Reshaping a Nanobody Against a DUF2158 Domain-Containing Protein

The starting design was a 117-residue nanobody directed at a DUF2158 domain-containing protein. All structures and binding effects described here, however plausible, were computed and not measured.

Target sequence: MSDPKLLDSKNQVVALGDIVRVVTLSKKFIKSFPEEERILIESMIGNFFKVMAIDEEGQPCVMREWHDEHGLLQTHVIALDPEEMEKI

Starting nanobody: QVQLQESGGGLVQPGGSLRLSCAASGSSIIGLVVGWYRQAPGKQREPVAISYTNGSTNYAEPVKGRFTISRDNAQNKVYLQMNSLKPEDTAVYYCWLLDKPRRYGSWGQGTQVTVSS

Co-folded model of the target and the binder:
């Protein structure tokens, strides 16, 4: 049986390199980010991301790239719960 | 603030081998998740190999059995041994580490690997 943390909202196995749609993110999670970054995190909902890592707890992680006020590339790394994603 | 610098890329024939190095400065890699990613022209950056703090690793399907990620904590370096190289492995390879509790990642500048006759 697959590790429950590696399943998506439709009970499909999620692996490194798969494409997932971010279905939902909790308001508590979004508010844990600095205020100026929250709209970027919210914008992930409904969009498609490649699973870029599996964390040490077995959760699929996606990444959102953005450029800060100095023009430097920054990357949010977001671990997803099963209910938060749907594998394509 | 951590700085990452890749080296070891180059031109190699199909079936050949290369060893990429990533020198980290500004912080120890001990206790950090590190990895290698690649980006071919016109494609999105994709994961290649990830080394976790507990010693486990994860590899993308196209490279399993051919590539090996490793660390040298004493020299603060991460390596990618690439064997049995194929033309489809041609890409810029980036070193990566997780900068804070898995919410921010940091990238190196990249090193070009070209596999061609």
């Amino acid at each position: 049986m697959s590790d429950p943390k590696l399943l998506d909202s439709k009970n499909q196995v999620v692996a490194l390199g798969d494409i997932v749609r971010v279905v939902t993110l909790s308001k508590k999670f979004i508010k844990s980010f600095p205020e100026e970054e929250r709209i970027l995190i919210e914008s992930m909902i409904g969009n498609f991301f490649k699973v870029m890592a599996i964390d040490e707890e077995g959760q699929p992680c996606v990444m959102r790239e953005w450029h800060d006020e100095h023009g430097l590339l920054q990357t949010h790394v977001i671990a997803l719960d099963p209910e938060e994603m749907e594998k394509i | 603030q951590v700085q990452l610098q890749e080296s070891g890329g180059g031109l190699v024939q199909p079936g050949g081998s290369l060893r990429l190095s990533c020198a980290a400065s500004g912080s120890s890699i001990i206790g950090l998740v590190v990895g290698w990613y690649r980006q071919a022209p016109g494609k999105q950056r994709e994961p290649v190999a990830i080394s976790y703090t507990n010693g486990s690793t994860n590899y993308a399907e196209p490279v399993k059995g051919r590539f090996t990620i490793s660390r040298d904590n004493a020299q603060n370096k991460v390596y990618l041994q690439m064997n049995s190289l194929k033309p489809e492995d041609t890409a810029v390879y980036y070193c990566w580490l997780l900068d804070k509790p898995r919410r921010y990642g940091s990238w190196g500048q990249g090193t070009q690997v070209t596999v061609s006759s």

Residues are numbered sequentially along each chain, not by an antibody scheme. The binder's framework residues Y37, P47 and W107 covered a hydrophobic patch formed by target L16, M52 and M63. CDR2 lay along target A53 to E56, with binder T53 hydrogen-bonded to E56. In CDR3, binder R103 and G105 paired backbone to backbone with target strand residues V77 and T75, while R103 also reached helical target residues S32 and F33.

1. With Y52R/T53S/K100Q, predicted binding came out stronger than for the starting design. In CDR2, binder R52 gave up the tyrosine's hydrogen bond to the target I54 backbone but still lay against I54, D55 and E56, an acidic stretch that may suit a positive charge. Binder S53 kept the hydrogen bonds to target E56, and position 100 in CDR3 made no lasting contact before or after. No single replacement could be credited, and the candidate became the current lead.

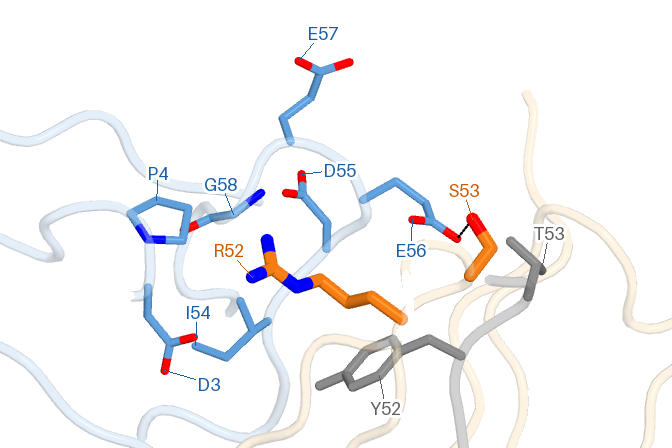
Y52R and T53S near target I54, D55 and E56, with old side chains gray, new ones orange and target residues blue. Only one of the repeated predictions is pictured each time, with dashes for its possible hydrogen bonds; only those that persist from model to model count as bonds in the text.

2. Due to Y104T, the modelled interaction was reinforced. The binder's CDR3 tyrosine had hydrogen-bonded to target E37 and rested on H76, whereas threonine bonded to the target T75 backbone. Binder Q100 also began hydrogen-bonding to target E57 and the E56 backbone, so the smaller residue may have let the loop settle more closely. The replacement was carried forward.

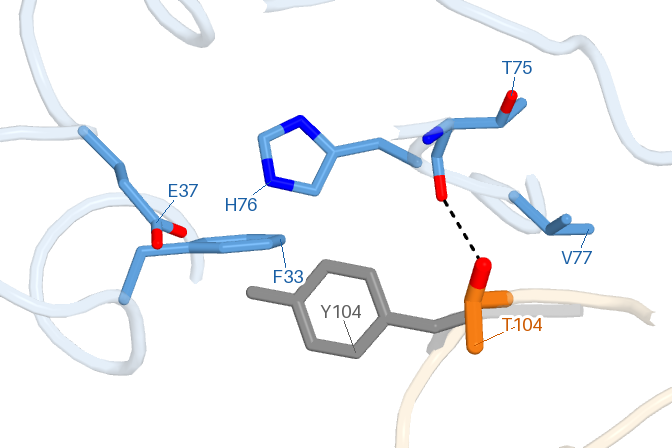
Y104T near target E37, T75 and H76.

3. The N58M/Y59W variant showed far poorer predicted binding. In the current lead, binder N58 of CDR2 rested on target I54, and Y59 grazed target L16. The variant could not be placed reliably, leaving it uncertain whether the added bulk was responsible, and it was discarded.

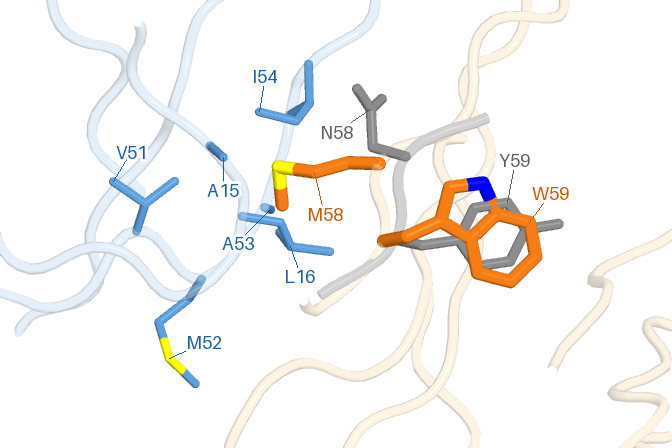
N58M and Y59W overlaid on the current lead's pose, near target L16 and I54.

4. With S53H/L98Y/R103I, computed binding came out weaker than for the current lead. Binder H53 touched target E56 without the serine's hydrogen bonds. Binder I103 lost the arginine's contacts with target S32 and F33, and its backbone pairing moved from V77 to T75. These losses plausibly outweighed new bonds from binder Y98 to the target I54 and D55 backbone. The candidate was dropped.

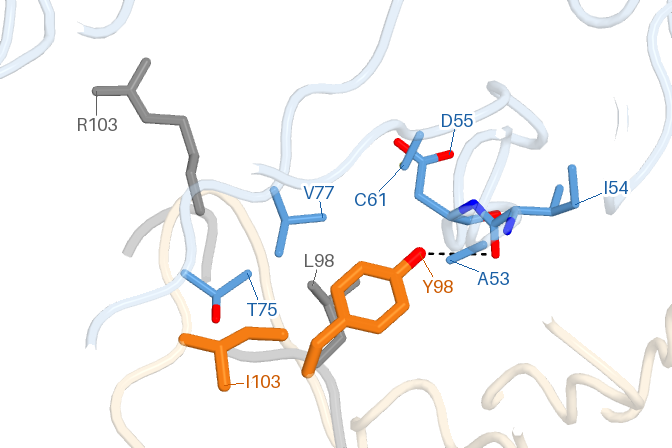
R103I and L98Y near target D55, T75 and V77, with the earlier binder overlaid on the new pose.

5. Due to V33T, the predicted interaction was severely undermined. The binder's CDR1 valine had packed against target D55 and E56. Threonine, similar in shape but polar, hydrogen-bonded to E56, but the nanobody adopted a different pose, so the loss could not be traced to local chemistry alone. The current lead stood.

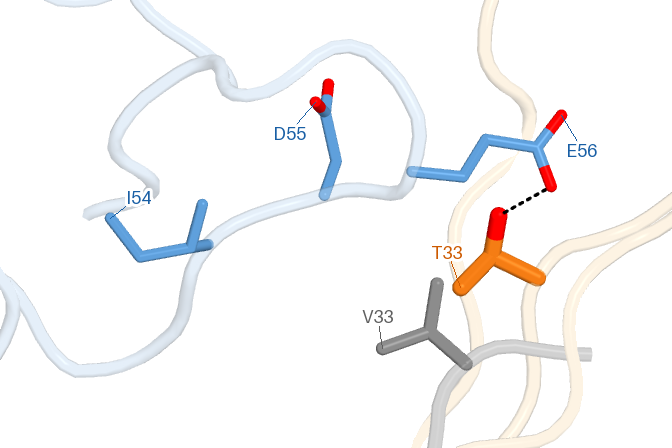
V33T beside target I54, D55 and E56.

6. The L32Y variant showed much poorer computed binding. The binder's CDR1 leucine had only brushed target E56, and tyrosine found no stable partner. The pose shifted: binder R103 reached target F29 and A79, while binder V33 left target D55 and E56 and binder Y37 lost its bond to the target M52 backbone. The effect therefore seemed indirect, and the replacement was not kept.

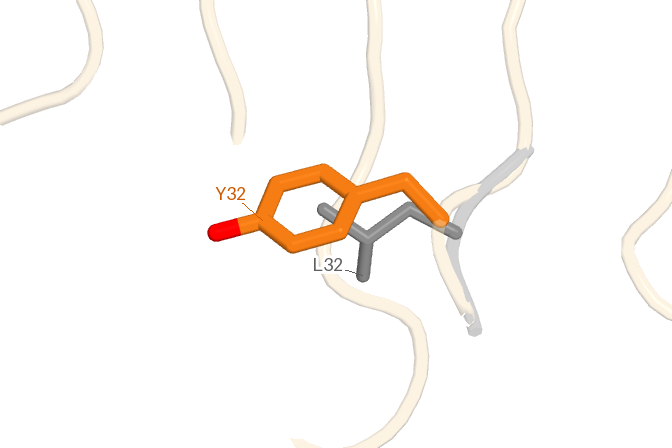
L32Y with the earlier binder overlaid on the new pose and no target residue close enough to draw.

7. With G31N, predicted binding came out far weaker than for the current lead. Binder G31 in CDR1 had scarcely reached target E56, and the variant gave no trustworthy pose. Glycine may have allowed a loop shape that asparagine disfavored, but the contacts offered no explanation. Glycine was retained.

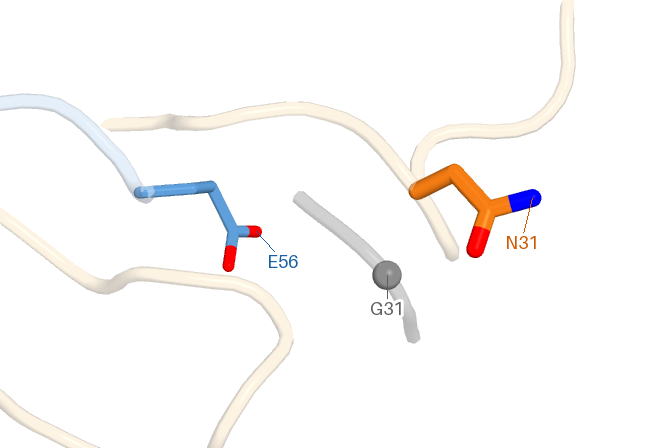
G31N near target E56.

8. Due to L32F/I50V/Y59A, the modelled interaction was greatly undermined. Binder I50 in CDR2 had packed on target L16 and A53, but none of the new side chains held a contact. The pose shifted, again breaking the bond from binder Y37 to target M52. Lost hydrophobic packing or the ring at binder position 32 could have been responsible, and the candidate was set aside.

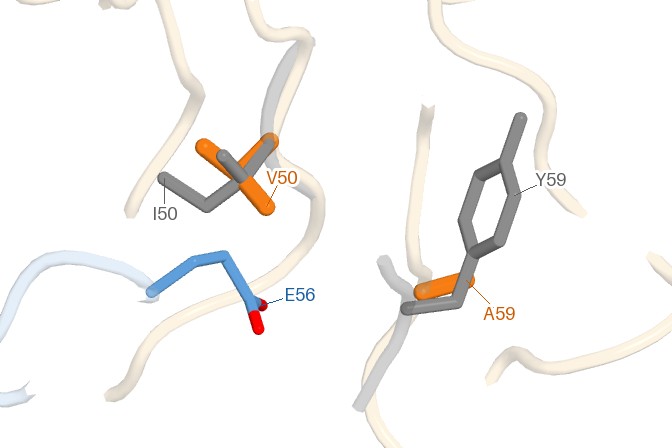
I50V and Y59A with target E56, the earlier binder overlaid on the new pose.

9. The L98Y variant showed essentially unchanged predicted binding. The binder's CDR3 leucine had spanned target D55 and V77. In a different pose, tyrosine packed against and hydrogen-bonded to D55 but left V77, apparently an even trade. The current lead was kept.

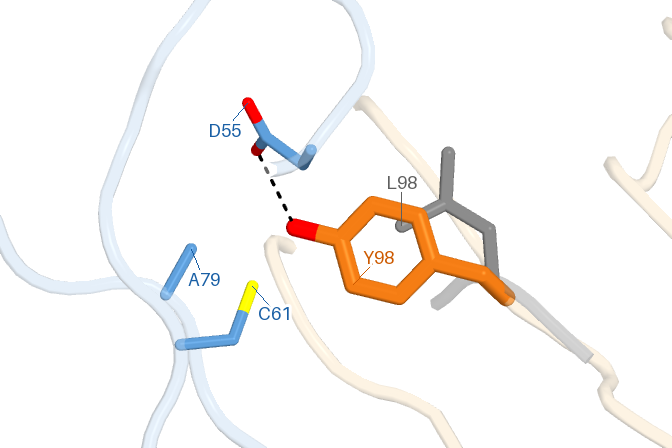
L98Y near target D55, C61 and A79, with the earlier binder overlaid on the new pose.

10. With L32Y/R102E, computed binding came out stronger than for the current lead. Binder Y32 only skimmed target E56, as leucine had, and CDR3 position 102 made no persistent contact as either residue. Elsewhere, binder Y37 gained packing on target M63. Since L32Y alone had fared badly, R102E evidently changed the result, perhaps through loop conformation, although its contacts did not show how. This candidate became the current lead.

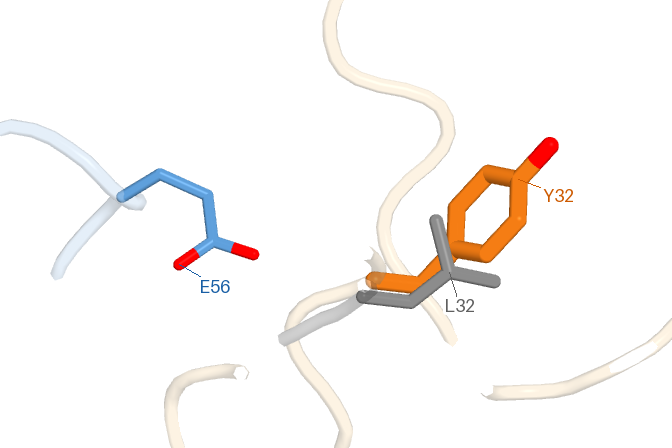
L32Y near target E56.

11. Due to L98Y on this new background, the predicted interaction was neither reinforced nor undermined. Tyrosine now kept target V77 and left D55. Binder W96 gained packing on target V77, while binder R103 lost its bond to the target S32 backbone. The changes seemed to cancel, and leucine stayed.

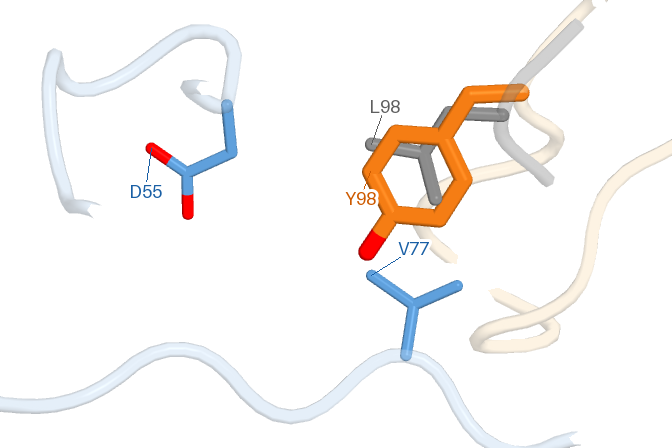
L98Y near target D55 and V77.

12. The N54D/L98Y variant showed about the same modelled binding as the current lead. Binder Y98 behaved as in the preceding candidate. CDR2 position 54 hardly met target E56 as either asparagine or aspartate, which may explain why the added negative charge was tolerated. Neither replacement was adopted.

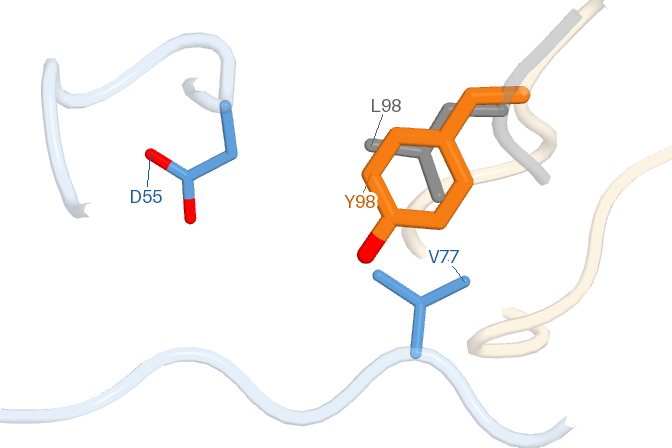
L98Y, in the N54D/L98Y candidate, near target D55 and V77.

13. With V33N/Q100H/T104H, predicted binding came out far weaker than for the current lead. Binder N33 exchanged packing for bonds to the target I54 and D55 backbone. However, binder H100 lost the glutamine's bonds to target E56 and E57, H104 lost the threonine's bond to target T75, and binder R52 disengaged from target D55 and E56. Losing anchors on both parts of the site probably mattered, and the candidate was discarded.

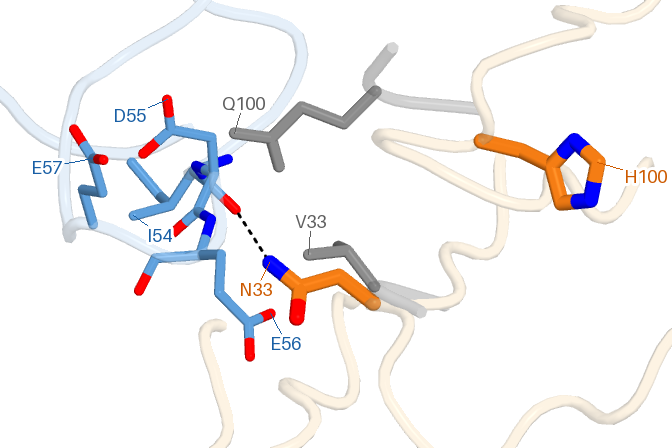
V33N and Q100H near target I54, D55, E56 and E57.

14. Due to Y32S/S53A/N58Q, the computed interaction was sharply undermined. Binder S32 made no stable contact, and binder Q58 rested on target I54 as asparagine had. Binder A53 kept its backbone bond to target E56 but lacked the hydroxyl for the side-chain bond. That loss was a plausible cause, though it was not isolated, and the current lead remained.

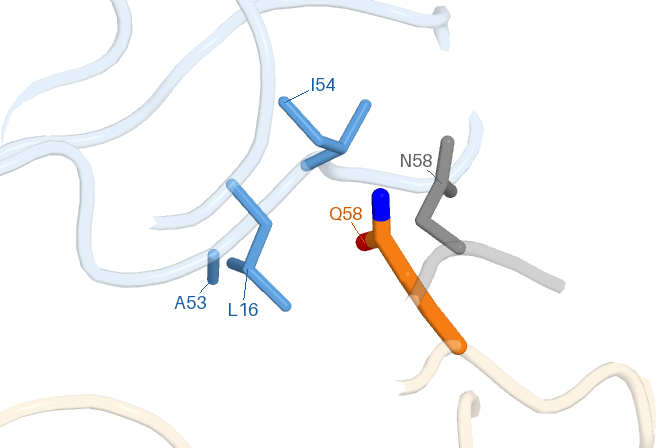
N58Q near target L16, A53 and I54.

15. The V33T/L98F/Q100K variant showed poorer predicted binding. Binder T33 hydrogen-bonded to target E56, and binder F98 added target C61 to the leucine's contacts. Binder K100 formed salt bridges with target D55 and E57 but lost the glutamine's hold on E56, while binder R52 left D55 and binder Y37 left target M63. Charge pairing apparently could not offset these losses, and the candidate was dropped.

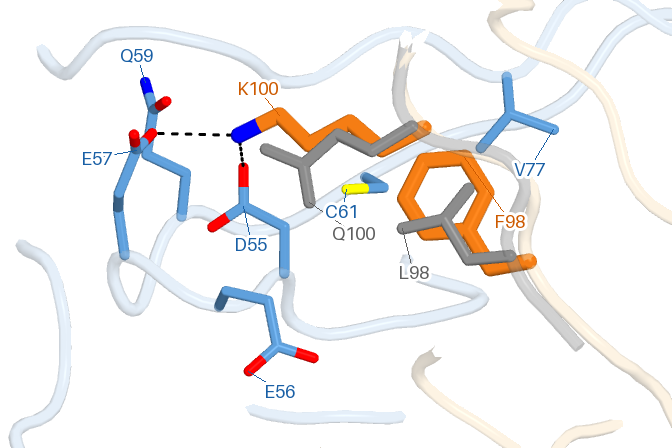
Q100K and L98F near target D55, E57, C61 and V77.

16. With V33T/L98Y, modelled binding came out about equal to that of the current lead. Binder T33 traded packing for side-chain and backbone hydrogen bonds to target E56, and binder Y98 spanned target D55 and V77 as leucine had. Binder R103 lost its bond to the target S32 backbone, perhaps balancing any gain. The pair was not adopted.

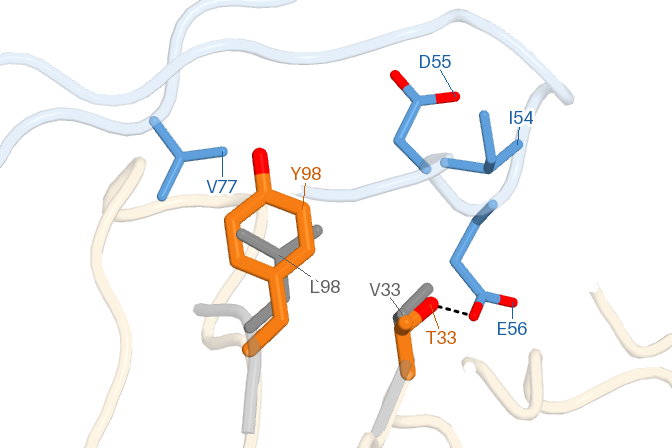
V33T and L98Y near target D55, E56 and V77.

17. Due to V33T alone, the predicted interaction was little disturbed. Binder T33 again bonded to target E56, while some contacts from binder Y37, Q100 and R103 lapsed. The same replacement had been very costly in candidate 5, so its effect appeared to depend on the surrounding sequence and pose. Valine was retained.

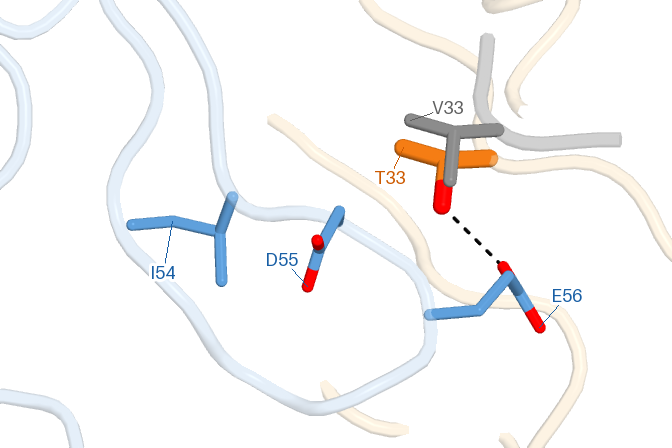
V33T near target I54, D55 and E56.

The best design overall was candidate 10, carrying L32Y/Y52R/T53S/K100Q/R102E/Y104T. It had a confidently modelled interface and far better predicted binding than the starting design.

Final nanobody: QVQLQESGGGLVQPGGSLRLSCAASGSSIIGYVVGWYRQAPGKQREPVAISRSNGSTNYAEPVKGRFTISRDNAQNKVYLQMNSLKPEDTAVYYCWLLDQPERTGSWGQGTQVTVSS

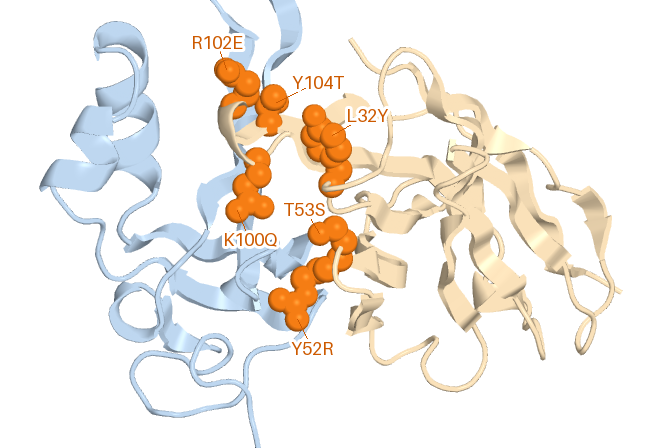
The final complex, with the target pale blue, the binder pale orange and side chains that differ from the start as orange spheres.

The predictions favored a binder that engaged three regions together. The target's hydrophobic surface at L16, M52, A53 and M63 was covered by aromatic and aliphatic binder residues Y37, P47, I50, W96 and W107. The acidic target stretch D55 to E57 was best served by arginine at binder position 52, a small hydroxyl at 53 and glutamine at 100, with valine at 33 packing alongside. The target strand at T75 and V77 took backbone pairing from binder R103, which also reached the target helix, a hydrogen bond from threonine at 104, and packing from leucine at 98, where tyrosine did about as well.

The predictions argued against replacing binder G31 with asparagine, enlarging positions 58 and 59 together, or placing a ring at 32 without glutamate at 102. They also disfavored combinations that gave up the hydrogen bonds from binder positions 53, 100 or 104, even when new salt bridges appeared.